Designing a Minibinder Against a Roseburia Histidine Kinase

The target is a histidine kinase from the bacterium Roseburia, and the sequence shown may be only one domain of it. Histidine kinases are signalling proteins that phosphorylate themselves on a histidine. The binder is a 64-residue minibinder made of helices. Every structure and every effect described here was computed from modelled interfaces; nothing was measured at the bench.

Target sequence: MLNSEDYLNIFHEIKNSITLISSSLQLVEKKHPEVSDFAYWAETMSEITSLRNMVTELSSARLCDHLNLRHVNLYDYMEDIHDSISAFAALDFHCNIITEENLPEIDIDPQLLKQALINLLKNAYEAMDKSGTVTIRVSSENDVVLIAVTDYGGGLDPAFADSIFEPFITSKNGGSGLGLVITKQIVESHHGTIHCDSRSGDGCTFTLTLPLTQS

Starting binder sequence: QSSERILERFFERNPRFYRRYQVIKRAFQELRDRGIDDDDDDARRAYRAWRLLFLLLALLRASQ

This is the structural model for those sequences.
Amino acid sequence: MLNSEDYLNIFHEIKNSITLISSSLQLVEKKHPEVSDFAYWAETMSEITSLRNMVTELSSARLCDHLNLRHVNLYDYMEDIHDSISAFAALDFHCNIITEENLPEIDIDPQLLKQALINLLKNAYEAMDKSGTVTIRVSSENDVVLIAVTDYGGGLDPAFADSIFEPFITSKNGGSGLGLVITKQIVESHHGTIHCDSRSGDGCTFTLTLPLTQS
Amino acid sequence: QSSERILERFFERNPRFYRRYQVIKRAFQELRDRGIDDDDDDARRAYRAWRLLFLLLALLRASQ
């Protein structure tokens, strides 16, 4: 089991390796321009870019050991999350946000929690074949806020239900397998929890439980 | 030997990473078939970094 420092060192080494692969292959291409016509060269450069993006996302989550806490109005915050969904550019994908009355303000890192919620919304998008409606329900009780993200896709295969938060495990062709890992790290950095309730054929609900304060 | 077993376990559990590994491996095989990696330090460096990358990914996964 890796401690926090070992985890950061491994991510640093992974980033260095991807940078070295990318820069070295670019120099090979400069010296030997014919490689750009190889059947696998474009796909290889694309895969290296994809790996770089994946690792950059993951290392950003590890930097959240230093939370930039803000005292946040949840109604304004959820409106900002809703507006951010247009970054997917999926016109037939809709988000329905349902907020309880009299929600307390909460201490969170707004950029990191946004990253966590966007990761869940992207999972919902893919689970519903890039169309349909995802529901976010925000409620509070006993000095915590609950944020439940419900998709109406096919649900989780029971064989994968216990492992969905493990790195590099995904049943989806377009996923990196890191979005749920990053989401879990962000939530746990806020001293919260995340769990998933799923039935095959009935969709998934991911519920974040977040304390109101971080002291 | 020990690194081969680590990679084999990783790929058994992560078949989508195996496909990614194979795509990149084929590009390196073509570099080798054309003799580019024999005389090009950047090609050799990229190959070693690619091997290290997947070993590090496997170790990260095993730590979970």

The site on the target is mostly helical. One stretch offers an oily stripe, I10, I14, I18 and I21, with the acid E13 beside it. Around it lie L25, K31, F38, Y40, W41, T44, E47, L51 and M54, and a loop adds E166, P167 and F168. The starting binder meets this surface with its second and third helices. Its L53, L56 and L60 cover the oily stripe, R20 pairs with the target's E47, and D40 and D42 pair with the target's K31.

Problem: Does a trial combining R to N at position 45, L to I at position 52 and R to K at position 61, all on helix 3, confer improved recognition of the target?

Solution: No; predicted recognition is essentially unaffected, and the starting design stays the running best. R45 packs against the target's L20, while N45 only grazes L20 and S24. Position 52 grazes S17 with either side chain. R61 has a salt bridge to E166, a hydrogen bond to the backbone of P167 and packing on E166, P167 and I169; K61 holds none of these steadily. Keeping the positive charge does not keep the contacts, and the contacts do not show why their loss costs so little.

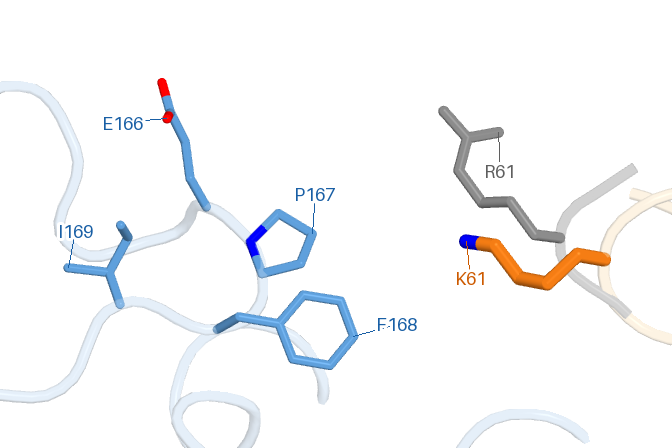
R to K at position 61, near target residues E166, P167, F168 and I169; old side chain gray, new one orange, target residues blue. Throughout, dashed lines are the polar contacts of just the one model drawn; the text follows the consensus of the predictions, so the two can differ.

Problem: Had the designers chosen A to Q at position 43, L to N at position 52 and L to V at position 56, again on helix 3, would the binder have held onto the target more firmly?

Solution: No, far less firmly, according to the prediction, so the running best is unchanged. Position 43 grazes V28 before and after. N52 gains a hydrogen bond to S17. L56 packs on E13 and I14, but V56 keeps only I14, perhaps because valine is smaller. Elsewhere the binder's I24 loses E47 and D40 loses its hydrogen bond to H32, while L31 gains V35 and I36 gains F38. These shifts look too modest to explain so large a fall.

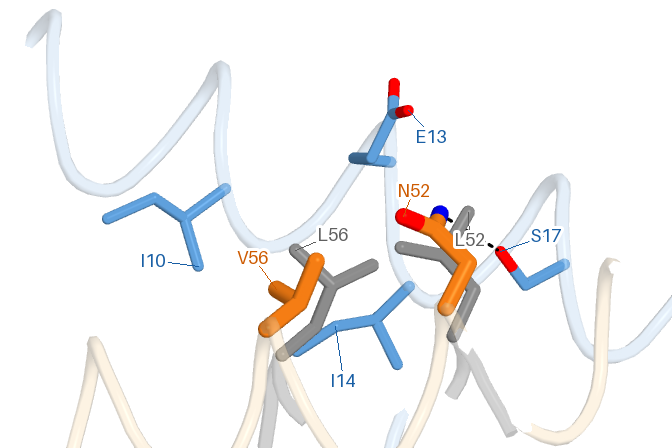
L to V at position 56 and L to N at position 52, with target residues I10, E13, I14 and S17.

Problem: In a hypothetical where the running best acquires D to N at position 42, W to A at position 50 and L to K at position 57, which direction would binding move?

Solution: Sharply downward, the modelling suggests, and the running best stands. Before the change, D42 packs on S24 and L27 and forms a salt bridge with K31, W50 packs on I21, and L57 packs on F168. Afterwards the model cannot place the binder with confidence, so no new contacts can be read. A plausible reason is that the three mutations together strip out a negative charge and two oily surfaces. Which one matters most cannot be told.

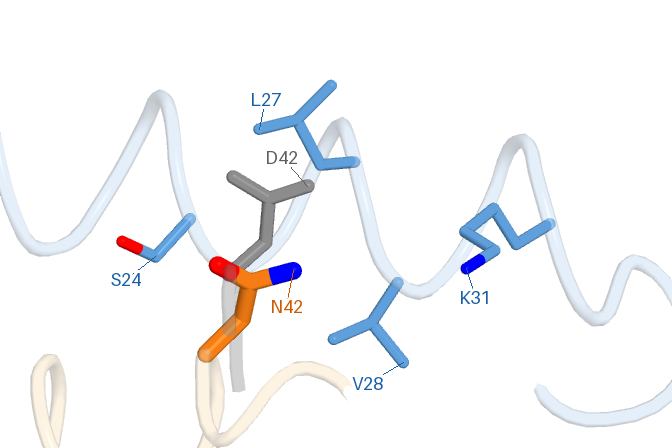
D to N at position 42, with target residues S24, L27, V28 and K31.

Problem: Could you be kind and say whether, after R to S at position 26, A to L at position 27 and R to Y at position 61, the binder attaches to the target better than before?

Solution: Yes, it is predicted to attach better, and all three mutations carry forward into a new running best. On helix 2, S26 still packs on Y40 but gives up the arginine's hydrogen bond to it. A27 touches only T44; L27 reaches L25, F38, Y40, W41 and T44. On helix 3, Y61 leaves the E166 and P167 region and packs on L58. Nearby, the binder's E30 gains a hydrogen bond to the backbone of A39. The larger oily side chain at 27 probably suits its largely oily and aromatic surroundings, though the trial does not isolate its share.

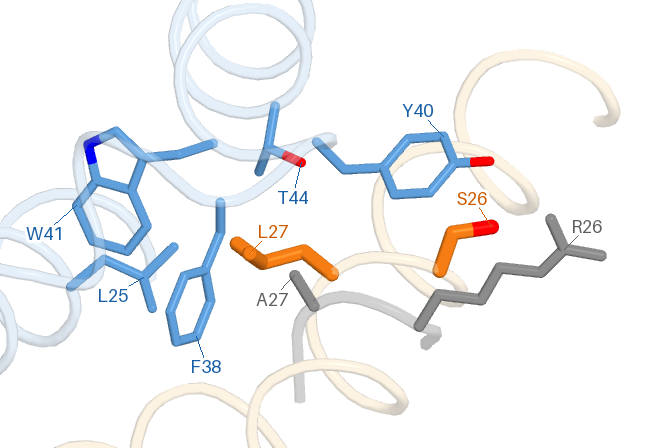
A to L at position 27 and R to S at position 26, with target residues L25, F38, Y40, W41 and T44.

Problem: Good or bad for binding: L to I at position 27, D to E at position 42 and L to R at position 53?

Solution: Bad, and by a wide margin in the prediction; the running best keeps its place. The binder's L27 had its broad contact with L25, F38, Y40, W41 and T44, D42 its salt bridge with K31, and L53 its packing on I14, I18 and I21. None of the replacements can be placed reliably. R53 would bring a charge to three isoleucines, a likely source of trouble, but the other two mutations may share the blame.

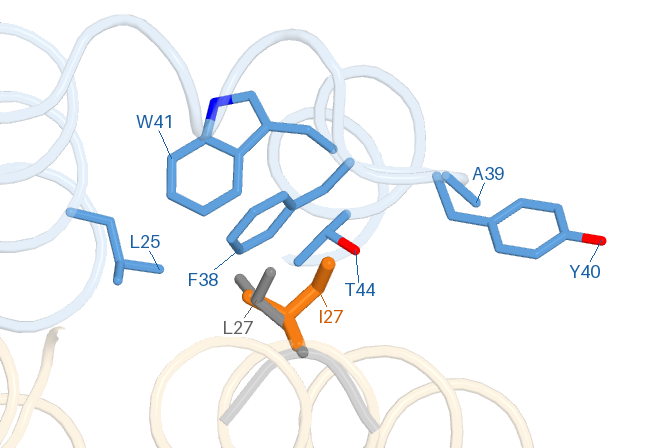
L to I at position 27, with target residues L25, F38, A39, Y40, W41 and T44.

Problem: Does the variant with F to W at position 17, V to Q at position 23 and F to Y at position 54 represent an improvement in binding to the target?

Solution: No; predicted binding is neither clearly better nor worse, and the running best remains. On helix 2, F17 packs on L51 and M54, while W17 meets L51, F168 and S176. V23 packs on E43 and E47; Q23 turns to Y40. On helix 3, F54 packs on L51, but Y54 only grazes E47. The whole binder also shifts: its F10 gains F168, while R20 loses a hydrogen bond to S50. Gains and losses may roughly cancel.

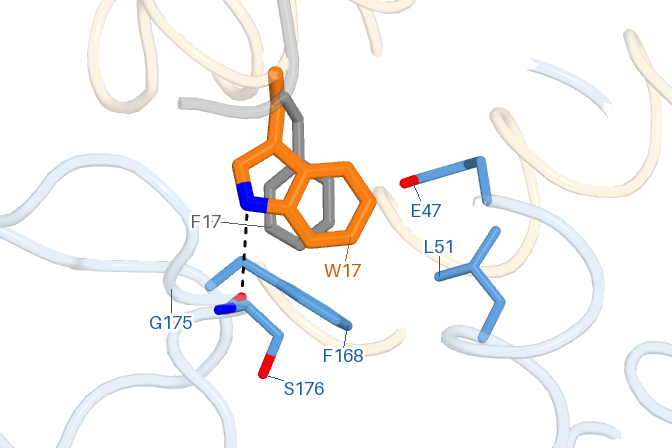
F to W at position 17, the old binder laid onto the new pose, with target residues E47, L51, F168, G175 and S176.

Problem: Does a trial of F to M at position 17, I to M at position 24 and R to Y at position 34, all on helix 2, confer improved recognition of the target?

Solution: Yes, recognition is predicted to improve, and these three mutations join the earlier three in the running best. M17 keeps the phenylalanine's packing on L51 and M54 and adds F168. I24 packs on T44, whereas M24 packs on E47 and I48. R34 packs on F38 alone; Y34 keeps F38 and adds packing and a hydrogen bond to the target's E34. Tyrosine offers both an aromatic ring and a polar hydroxyl, which may suit that mixed spot. The three effects remain unseparated.

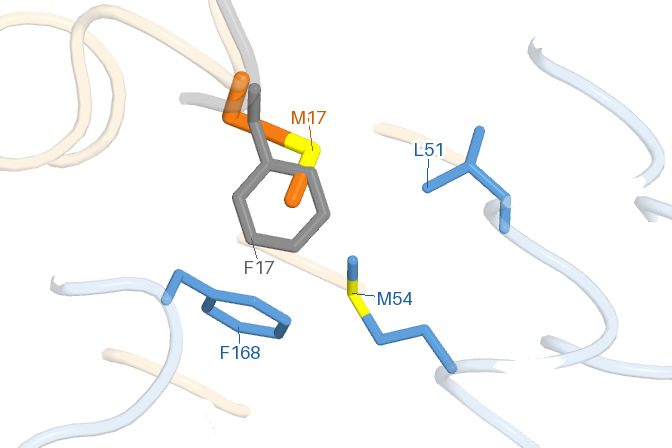
F to M at position 17, the old binder laid onto the new pose, with target residues L51, M54 and F168.

Problem: Had the designers chosen R to Q at position 16, M to Q at position 24 and Y to L at position 34, would the binder have held onto the target more firmly?

Solution: No, less firmly by the model's reckoning, and the running best holds. Position 16 makes no steady contact either way. Q24 gives up E47 and I48 for T44. L34 still packs on F38 but loses the target's E34, as leucine has no polar group to hydrogen bond with. The binder's R20 also loses its hydrogen bond to S50. The losses at 24 and 34 arrive together, so neither can be singled out.

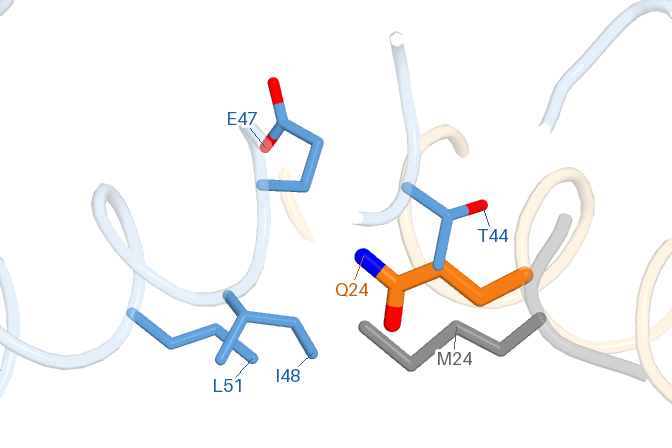
M to Q at position 24, with target residues T44, E47, I48 and L51.

Problem: In a hypothetical where the running best acquires R to G at position 16, L to A at position 53 and Y to H at position 61, which direction would binding move?

Solution: Probably nowhere; the prediction stays flat and the running best is kept. G16, like R16, touches nothing steadily. L53 packs on I14, S17, I18 and I21, but the smaller A53 reaches only S17. H61 keeps P167 and loses the tyrosine's hydrogen bond to E166. Elsewhere the binder's R19 gains a salt bridge with E47, F54 packs on L51, and L57 packs on F168. These gains may make up for the lost oily contact.

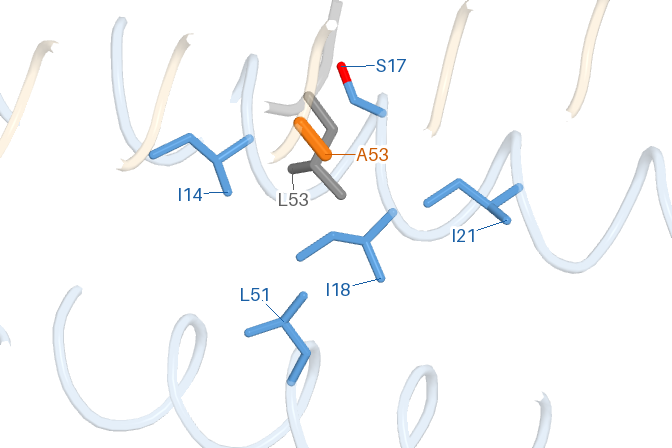
L to A at position 53, with target residues I14, S17, I18, I21 and L51.

Problem: Could you be kind and say whether, after F to A at position 28, F to M at position 54 and L to F at position 56, the binder attaches to the target better than before?

Solution: No, it is expected to attach less well, and the running best stays as it was. F28 grazes L25, and A28 loses even that. Position 54 grazes L51 throughout. F56 packs on I10 and I14, where L56 packs on E13 and I14. Further off, the binder's M24 exchanges E47 for L25, and R45 loses L20. The bulkier ring at 56 may disturb its neighbours, but the contacts are too evenly traded to settle the matter.

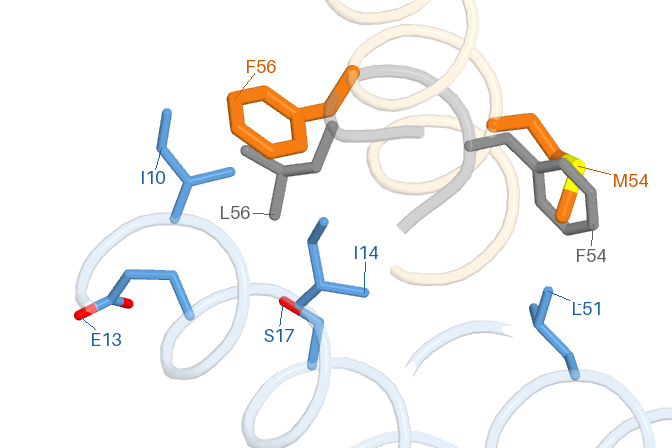
L to F at position 56 and F to M at position 54, with target residues I10, E13, I14, S17 and L51.

Problem: Good or bad for binding: V to I at position 23, L to R at position 52 and L to A at position 53?

Solution: Neither good nor bad, as predicted, so the running best does not change. I23 packs on E43 and E47, where V23 has only E43. L52 merely grazes S17, while R52 forms a salt bridge with E13, a natural match of opposite charges. A53 again keeps only S17 from the leucine's four contacts. The new charge pair may offset the thinner oily packing.

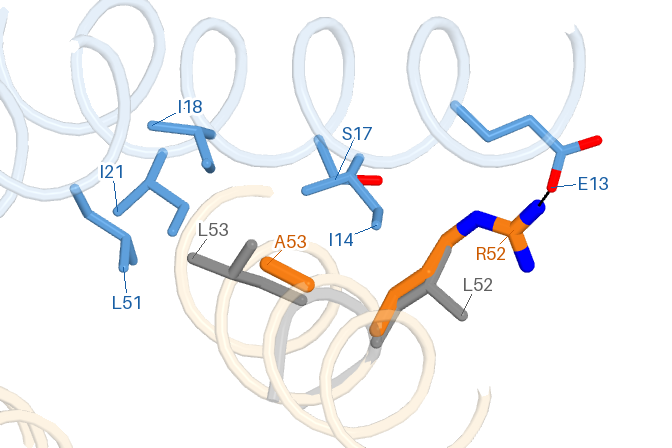
L to A at position 53 and L to R at position 52, with target residues E13, I14, S17, I18, I21 and L51.

Problem: Does the variant with E to D at position 30, L to V at position 56 and L to G at position 57 represent an improvement in binding to the target?

Solution: No, a predicted regression, and the running best survives. E30 packs on F38, A39 and Y40 and hydrogen bonds to the backbone of A39 and Y40; D30 keeps only the packing on F38. V56 again loses E13 and holds I14. G57, with no side chain, merely grazes I14, where L57 packs. Aspartate is shorter than glutamate, which may explain the loss at 30, but all three positions give something up.

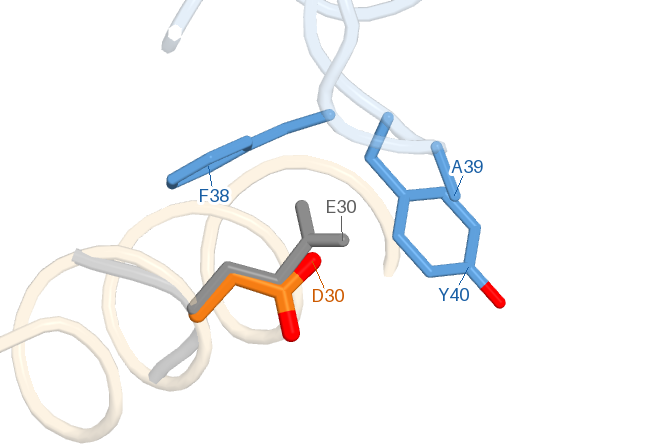
E to D at position 30, with target residues F38, A39 and Y40.

Problem: Does a trial of L to S at position 27, D to Y at position 40 and L to V at position 53 confer improved recognition of the target?

Solution: No; recognition is predicted to be about the same, and the running best carries on. S27 gives up L25, F38, Y40 and W41 as packing partners, keeps T44, and gains hydrogen bonds to T44 and to the backbone of Y40. The binder's Y40 has no steady contact, so the aspartate's salt bridge with K31 is gone. V53 packs on S17 and I18 but not on I14 or I21. Serine's polar group may partly repay the oily contact lost at 27.

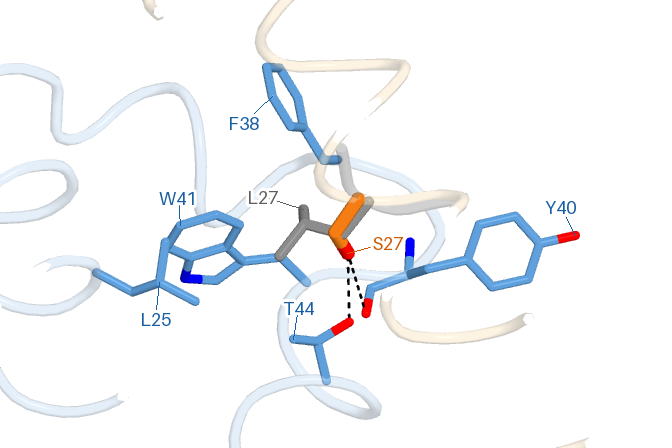
L to S at position 27, with target residues L25, F38, Y40, W41 and T44.

Problem: Had the designers chosen L to Y at position 27, L to F at position 31 and Q to E at position 64, would the binder have held onto the target more firmly?

Solution: No, far less firmly in the prediction, and the running best is untouched. Yet the contacts look rich. Y27 packs on F38, W41 and T44, with hydrogen bonds to T44 and to the backbone of A39, Y40 and W41. F31 packs on L25, V28, V35, F38 and W41, where L31 has only V35 and F38. E64 swaps P167 for a salt bridge with the target's R62. Some contacts vanish elsewhere, including R20's hydrogen bond to S50, but the list does not explain the size of the fall.

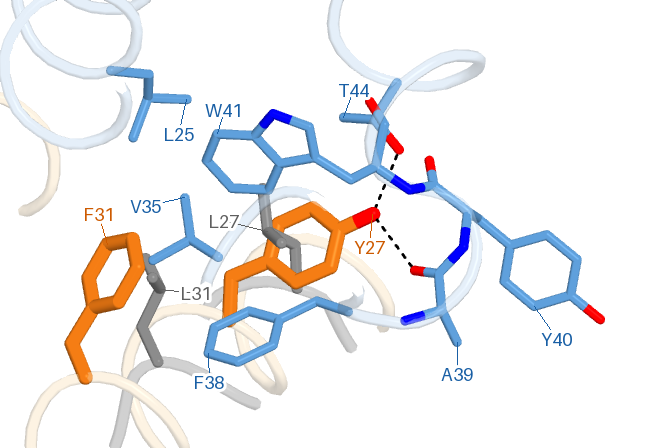
L to Y at position 27 and L to F at position 31, with target residues L25, V35, F38, A39, Y40, W41 and T44.

Problem: In a hypothetical where the running best acquires R to D at position 13, R to G at position 16 and D to N at position 40, which direction would binding move?

Solution: Probably nowhere; predicted binding stays level, and the running best is retained. R13, on helix 1, forms a salt bridge with E166; D13 does not, as expected when both residues are acidic. Position 16 is again without steady contact. N40 lacks the charge for the aspartate's salt bridge with K31. Neither lost charge pair seems to carry much weight here.

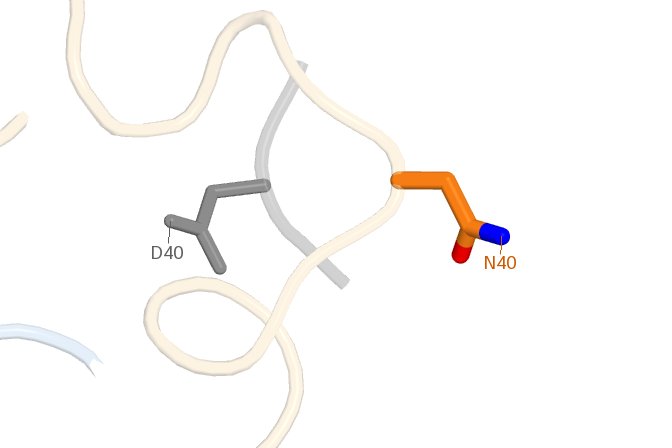
D to N at position 40, the old binder laid onto the new pose, with no target residue close enough to be drawn.

The overall best is therefore the starting design with six mutations: F to M at 17, I to M at 24, R to S at 26, A to L at 27, R to Y at 34 and R to Y at 61. It is predicted to bind far better than the start.

Final binder sequence: QSSERILERFFERNPRMYRRYQVMKSLFQELRDYGIDDDDDDARRAYRAWRLLFLLLALLYASQ

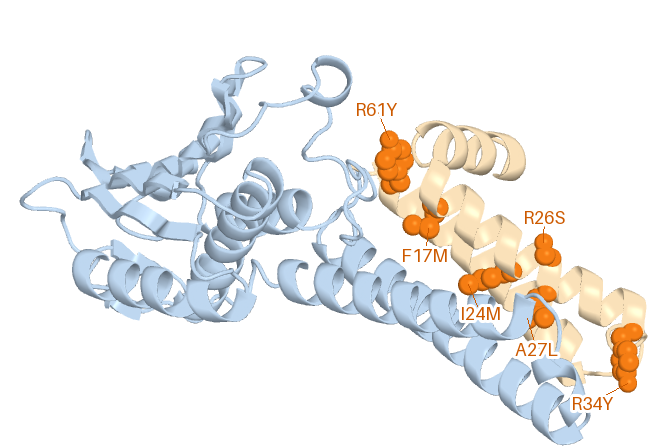
The whole final complex, target pale blue and binder pale orange, with the side chains that differ from the start shown as orange spheres.

What does this target want from a binder? The predictions favor an oily face on helix 3, with L53, L56, L57 and L60 along the target's I10, I14, I18 and I21. Position 53 tolerates alanine or valine in mixed trials, while arginine there belongs to a trial that collapses. At 56, valine and phenylalanine appear only in losing trials, so leucine is the safer choice, though never tested alone.

On helix 2, they favor medium-to-large side chains facing the target's aromatic and oily patches: methionine at 17 and 24, leucine at 27 and tyrosine at 34. Size alone is no guide at 27, since serine holds level while isoleucine and tyrosine sit in trials that fall far. Glutamate at 30 is worth keeping for its hydrogen bonds to the target's backbone.

Charge deserves care. Aspartate at 42, paired with the target's K31, is best left alone, since both replacements come in sharply losing trials. The salt bridges from 13 and 40 look dispensable, and position 61 accepts several side chains. Avoid putting charge against the oily stripe, avoid trimming several contacts at once, and do not assume that more contacts mean a stronger predicted bind.